Student: An isoleucine on one of the target's helices sits ringed by side chains from my nanobody. The target is the ANTAR domain-containing protein of Aneurinibacillus danicus: MDMTKEIHQLKIRLKERKVIDKAKEILAELKNISLAEAYQMLRLKAMSDRQSIETVSRSIVTAYDLIQIEKGKSKNHS

The nanobody starts as: QVQLVESGGGLVQAGGSLTLSCVASGRTESIEAYGWFRQAPGKEREFVAAIIVAMDAGNYADSVKGRFTISRDDAKNTVYLQMNSLKPEETAVYYCAAYELEPDGGGLRPEDYWGQGTQVTVSS

Here is the predicted structure of the unmutated complex.
């Protein structure tokens, strides 16, 4: 029995779920929509681009995180 | 690889409106986000707004939220900043920036692409 492989697969699924959840939250905030509507937008974008929801979600999260870094730099302003 | 050219700056009275444009050219398909920044004399550059290309999702500094709108026309490779209810303290040079993902799908993208800026002057 390979308990180490099962734990590894569970960790992978948790990571994928976390990035999708973060992308939903970002879209809901930026577009002022529900989490359910945000998930539907992610799903439709993934289908249109022939990509996984995880891939679309990573793109959104990466762009958002860079924008937040830039916003943090600007908060030094009086 | 990517060139950004801002336009639309000028003189406007307080309470007025102005639309800035940023035309992107070159290898633009890898751009994940565009941003607008501004720098007033004697101050550090500050973030104004950004748009996430994948979903055309705008993000704003608190000081401009509700008055400024960022948008994009993909066919023209152009990013717009609509500025309404302008205040004298918003007098600055406004810069367009672009953020790209590395070709291998790597991590952080450098801020390699900036325009030369366009002056906005808001008189009281």
């Amino acid at each position: 029995m390979d308990m180490t492989k099962e734990i590894h697969q569970l960790k992978i699924r948790l990571k994928e779920r976390k990035v999708i959840d973060k992308a939903k939250e970002i879209l809901a905030e930026l577009k002022n929509i529900s989490l359910a509507e945000a998930y539907q937008m992610l799903r439709l974008k993934a289908m249109s681009d022939r990509q996984s929801i995880e891939t679309v979600s990573r793109s959104i999260v990466t762009a958002y995180d860079l924008i937040q870094i830039e916003k943090g730099k600007s908060k030094n302003h009086s | 690889q990517v060139q950004l050219v801002e336009s639309g700056g000028g003189l406007v009275q307080a309470g007025g409106s102005l639309t800035l444009s940023c035309v992107a050219s070159g290898r633009t398909e890898s751009i994940e986000a565009y941003g607008w920044f501004r720098q007033a004399p004697g101050k550090e550059r500050e973030f104004v707004a950004a748009i996430i290309v994948a979903m055309d999702a705008g993000n704003y500094a608190d000081s401009v939220k509700g008055r400024f709108t960022i948008s994009r026309d993909d066919a023209k490779n152009t990013v717009y900043l609509q500025m309404n209810s302008l205040k004298p303290e918003e007098t600055a040079v406004y810069y367009c920036a672009a953020y790209e993902l590395e070709p291998d799908g790597g991590g952080l993208r450098p801020e390699d692409y900036w325009g030369q800026g366009t002056q906005v002057t808001v008189s009281s």

What surrounds that isoleucine?

Tutor: It is the target's I67, met by the binder's F47, A50, I52 and N59. CDR2 also reaches the target's L27, L30 and I60, while CDR3 lies against L66 and E70. Numbering runs sequentially along each chain, not by an antibody scheme. Every structure and outcome here is computed, and no affinity is measured. Each variant is compared with the reference, the best design so far.

Student: What's the binding verdict on E32R?

Tutor: Indifferent, with no real change predicted, so the reference stays. In CDR1, the binder's E32 hydrogen-bonds to the target's S59, whereas arginine only brushes S59 and A63. Apparently neither that bond nor the sign of the charge matters much.

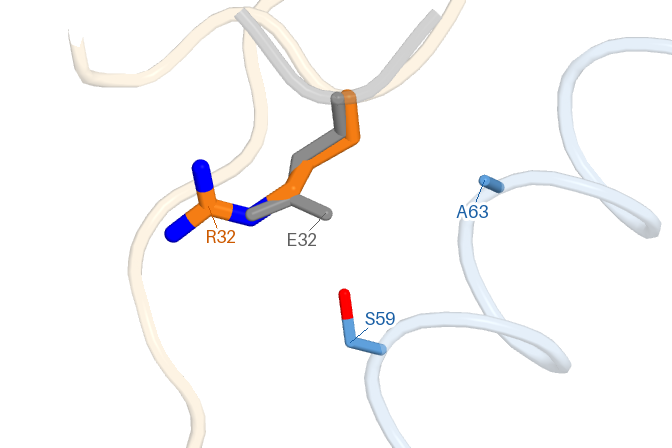
E32R beside the target's S59 and A63, with the old side chain gray, the new one orange and target residues blue. Dashes in these pictures mark polar contacts in a single prediction; some don't hold up in repeat predictions, and the text doesn't count them.

Student: How does A54V stack up against the reference?

Tutor: Ahead of it in predicted binding, and the edit is kept. This CDR2 alanine hardly reaches the target's K45, S59 and I60. Valine settles against I60, and its extra methyl groups probably fill a hydrophobic gap.

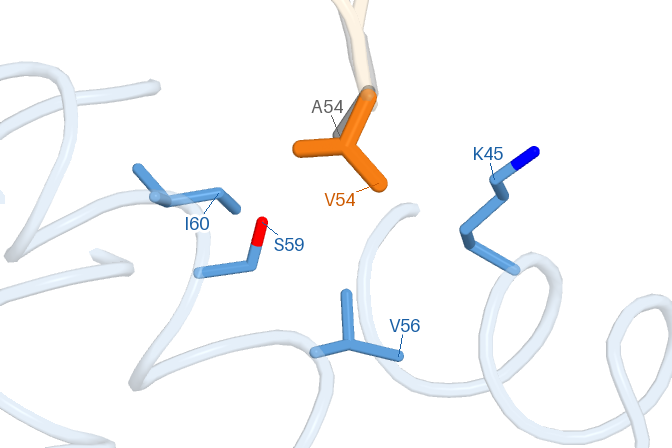
A54V with the target's K45, V56, S59 and I60.

Student: Any binding benefit from E32L?

Tutor: Yes, a predicted benefit, so it joins the reference. Leucine gives up the hydrogen bond to the target's S59 and rests on T62 and A63. Their methyl groups seem to suit a nonpolar neighbor better than either glutamate or arginine.

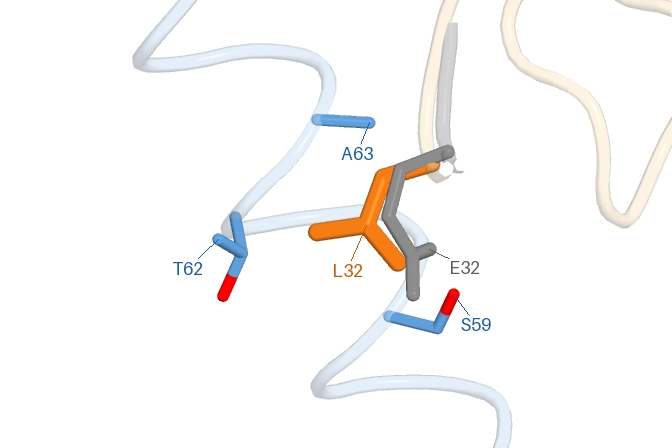
E32L with the target's S59, T62 and A63.

Student: Would you estimate that D56V improves, impairs or maintains binding?

Tutor: It likely impairs it severely, and is dropped. The binder's D56, in CDR2, only grazes the target's K31. With valine, the backbone hydrogen-bonds to K31, and elsewhere the binder's E44 bonds to the target's H77. Those gains don't explain the decline. Aspartate may help shape the loop or complement the lysine's charge.

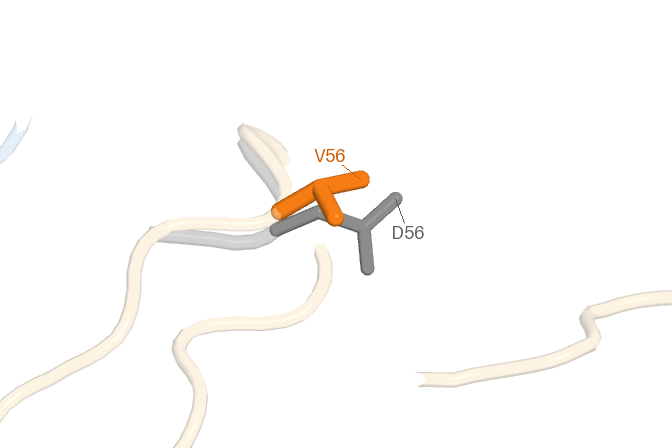
D56V, with no target residue near enough to draw.

Student: How does A57L+N59P+L101Y change binding?

Tutor: It is predicted to boost binding, and all three edits carry forward. In CDR2, A57 touches the target's L30, while leucine spans L27, L30 and K31. Proline keeps N59's contacts with L30 and I67 but loses its hydrogen bond to K71. In CDR3, tyrosine adds the target's L66 to the T62 contact that leucine makes.

Elsewhere, the binder's L32 also reaches L66, V54 gains a backbone hydrogen bond to the target's K45, and M55 loses one to K31. Broader nonpolar coverage is a plausible cause, but no single edit can take the credit.

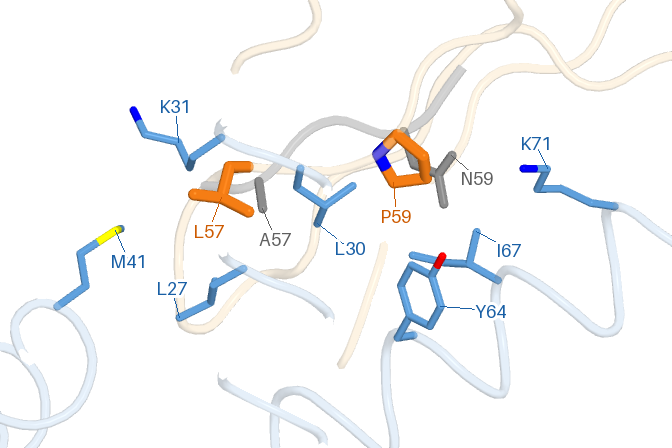
N59P and A57L with the target's L27, L30, K31, M41, Y64, I67 and K71.

Student: Evaluate A33P: better binder, worse binder or equivalent?

Tutor: A far worse binder by prediction, so alanine stays. A33, in CDR1, touches the target's I67, but proline makes no lasting contact. Although the binder's Y34 picks up I67, L32 comes away from T62, A63 and L66. Proline restricts the backbone and lacks an amide hydrogen, so it may distort the stretch that positions L32.

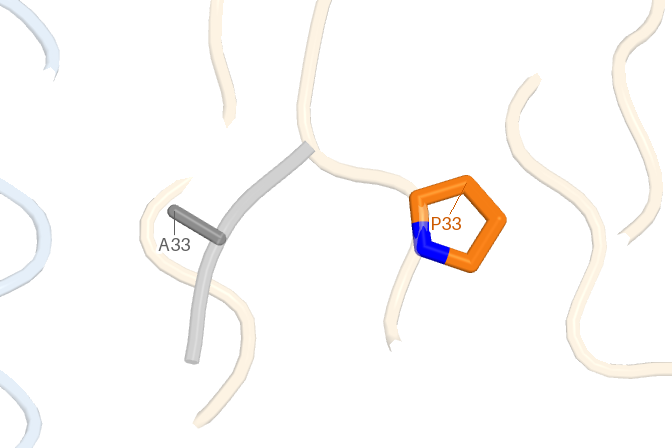
A33P, with the old binder laid onto the new pose and no target residue near enough to draw.

Student: What's the verdict on D112L?

Tutor: Indifferent, with no real shift in computed binding, and it isn't adopted. D112, in CDR3, puts a negative charge near the target's E70. Leucine removes that charge and leans on E70, while the binder's L32 loses the target's L66. Either the repulsion is mild or the changes offset each other.

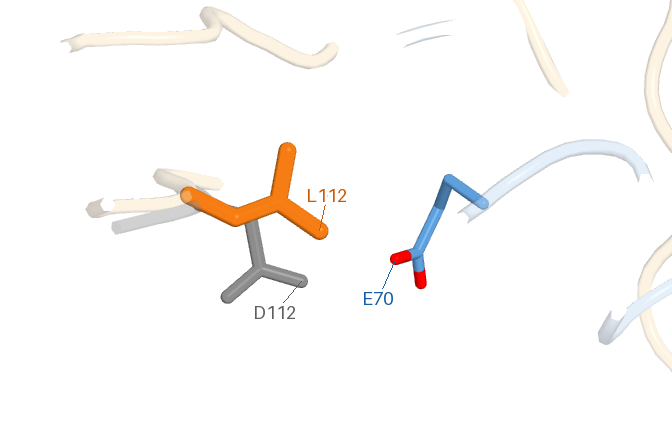
D112L beside the target's E70.

Student: Where does V54I+P59A+Y101F stand against the reference?

Tutor: Far behind it in predicted binding, so none is kept. Isoleucine retains the target's S59 and I60 and presses on K45 and V56, but valine's backbone hydrogen bond to K45 disappears. Alanine scarcely reaches L30 and I67, which proline covers. Phenylalanine keeps T62 but lets go of L66.

The binder's L32 also loses A63 and L66, and A33 loses I67. Thinner coverage of this hydrophobic face could be responsible, though the edits can't be separated.

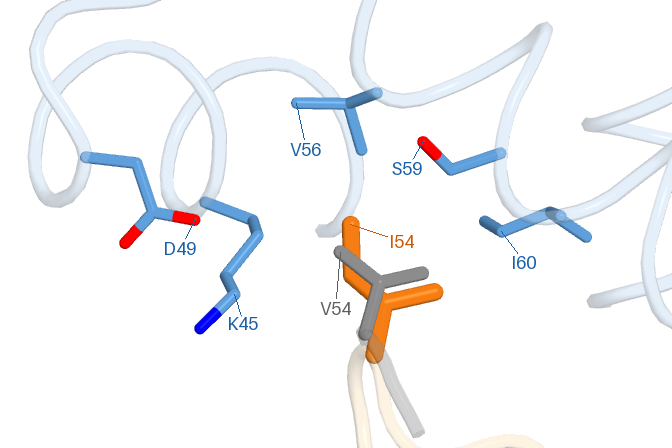
V54I with the target's K45, D49, V56, S59 and I60.

Student: Does P110F bring any binding benefit?

Tutor: No benefit and no harm are predicted, so the reference stands. This CDR3 proline skims the target's L66. Phenylalanine makes fuller contact, but the binder's L32 and Y101 both lose L66. It looks like an exchange of partners with no net gain.

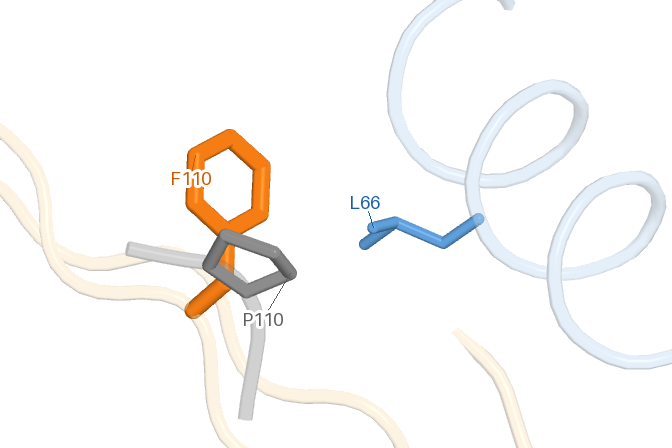
P110F beside the target's L66.

Student: Is L32F likely to improve, impair or maintain binding?

Tutor: Likely to impair it greatly, and leucine stays. Leucine covers the target's T62, A63 and L66, while phenylalanine misses T62. The binder's A33 also loses I67, and Y101 loses L66. A broad, rigid ring may unsettle its neighbors where leucine, or a flexible chain like glutamate or arginine, can fit.

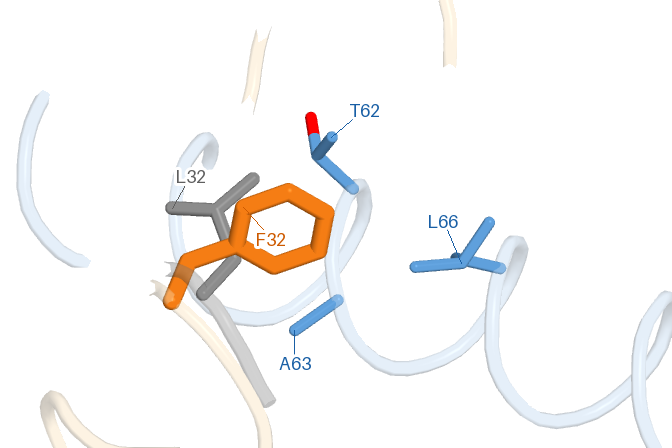
L32F with the target's T62, A63 and L66.

Student: What does I52T+Y99S+E100D do to binding?

Tutor: It sharply erodes predicted binding and is discarded. In the reference, CDR2's I52 lies against the target's I60, A63 and Y64. In CDR3, Y99 covers L66 and E70, and E100 is at the fringe of L66. The variant can't be placed reliably on the target, so its contacts are unknown. Shrinking I52 and Y99 to small polar residues plausibly removes important packing, but no one edit can be blamed.

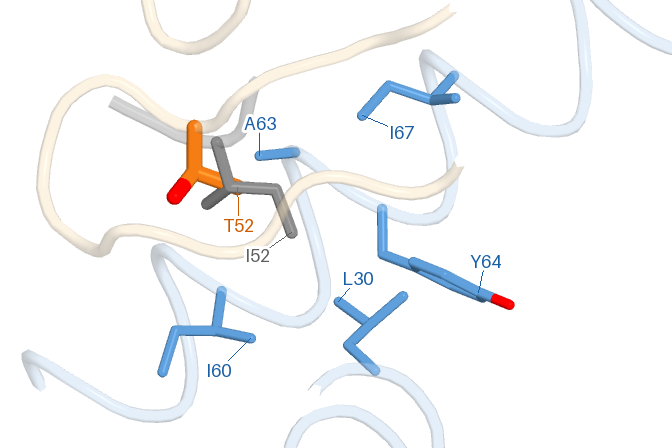
I52T, with the variant laid onto the earlier design's pose, near the target's L30, I60, A63, Y64 and I67.

Student: Is M55Y a better binder, a worse one or equivalent?

Tutor: A much worse one in the prediction, so methionine remains. M55, in CDR2, nestles among the target's L27, M41, K45 and I60. Tyrosine reaches the same residues and adds a hydrogen bond to M41's backbone. Around it, however, the binder's I52 loses I60, V54 loses S59 and L57 loses L27. The ring may wedge the loop outward where methionine can bend to fit.

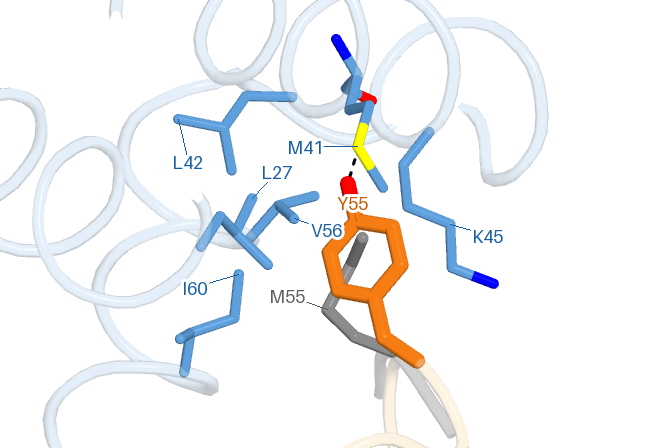
M55Y among the target's L27, M41, L42, K45, V56 and I60.

Student: And the binding verdict on P59F?

Tutor: Unfavorable, with weaker binding predicted, and proline stays. Phenylalanine keeps the target's L30 and I67 and adds Y64, while the binder's L32 loses L66 and L57 loses K31. The contacts give no clear explanation. Proline's compact shape or its hold on the backbone may be worth more than the added reach.

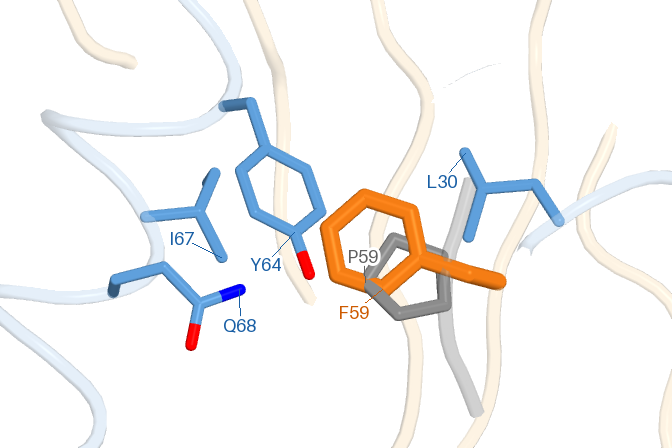
P59F with the target's L30, Y64, I67 and Q68.

Student: How does A33I+G58L+P110Y compare with the reference?

Tutor: It falls behind in predicted binding and isn't carried forward. Isoleucine extends alanine's contact with the target's I67 to A63 and L66. G58, in CDR2, just skirts L30, and leucine there finds no stable partner. Tyrosine rests on L66, which proline only skims.

Meanwhile the binder's L32 loses T62, A63 and L66, as it does with A33P. That suggests position 33 can disturb its neighbor, but the other edits may contribute to the decline.

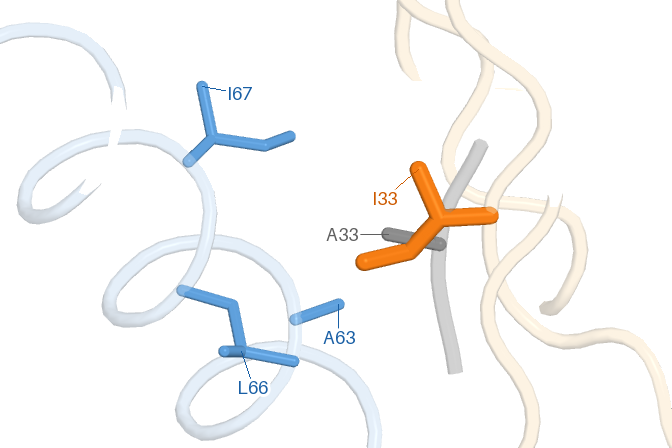
A33I with the target's A63, L66 and I67.

Student: Is there any binding benefit from L57V?

Tutor: Neither benefit nor harm is expected, so the reference keeps leucine. The shorter valine holds the target's L30 and K31 but gives up L27. That contact seems dispensable, or is offset as the binder's I52 gains I67 and V54 leans on K45.

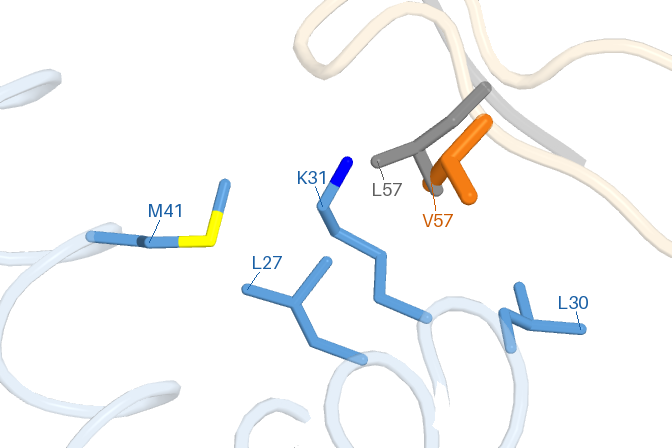
L57V with the target's L27, L30, K31 and M41.

Student: What's your estimate for G58Q: does it improve, impair or maintain binding?

Tutor: It likely impairs it heavily, and glycine stays. Glutamine loses even glycine's faint touch on the target's L30. The binder's I52 shifts from I60 to I67, P59 loses I67, and L32 loses L66. Glycine may allow a backbone shape or close fit that larger residues can't, which would also agree with the variant containing G58L.

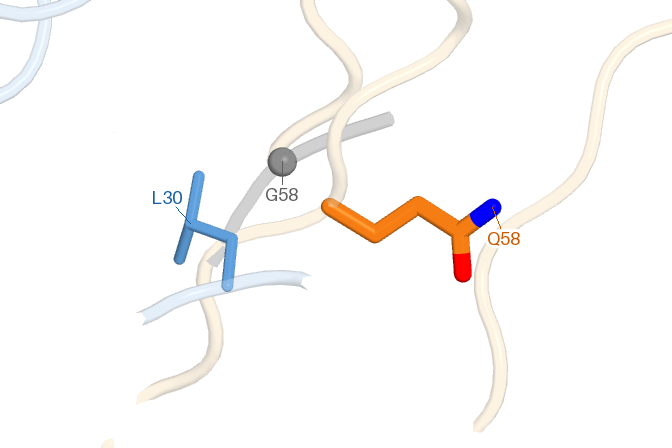
G58Q near the target's L30.

Student: Which design comes out best overall?

Tutor: The one carrying E32L+A54V+A57L+N59P+L101Y. Its interface is modelled with confidence, and its predicted binding is far better than the starting design's: QVQLVESGGGLVQAGGSLTLSCVASGRTESILAYGWFRQAPGKEREFVAAIIVVMDLGPYADSVKGRFTISRDDAKNTVYLQMNSLKPEETAVYYCAAYEYEPDGGGLRPEDYWGQGTQVTVSS

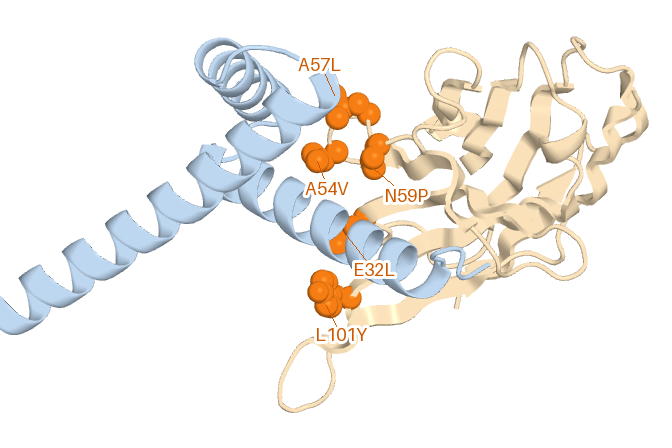
The whole final complex, with the target pale blue, the binder pale orange and side chains that differ from the start as orange spheres.

Student: So what does this target want from a binder?

Tutor: The predictions favor closely fitted nonpolar side chains along its helices. In CDR1, that means leucine at 32 against the target's T62, A63 and L66, beside a small alanine at 33 against I67.

CDR2 carries much of the interface. The binder's I52 and V54 cover the target's I60, and flexible M55 sits among L27, M41, K45 and I60. Leucine or valine at 57 meets L30 and K31, and compact P59 bridges L30 and I67. D56 and G58 are best retained despite their scant contact.

The binder's aromatic F47, Y99 and Y101 cover the target's I67, L66 and T62, though none is tested alone. Adding hydrophobic bulk at 110 or removing the charge at 112 brings no predicted gain.

The predictions argue against aromatic rings at 32, 55 and 59, proline at 33, and shrinking 52, 99 and 100 together. An added contact or hydrogen bond is a poor trade here when neighboring residues lose their hold.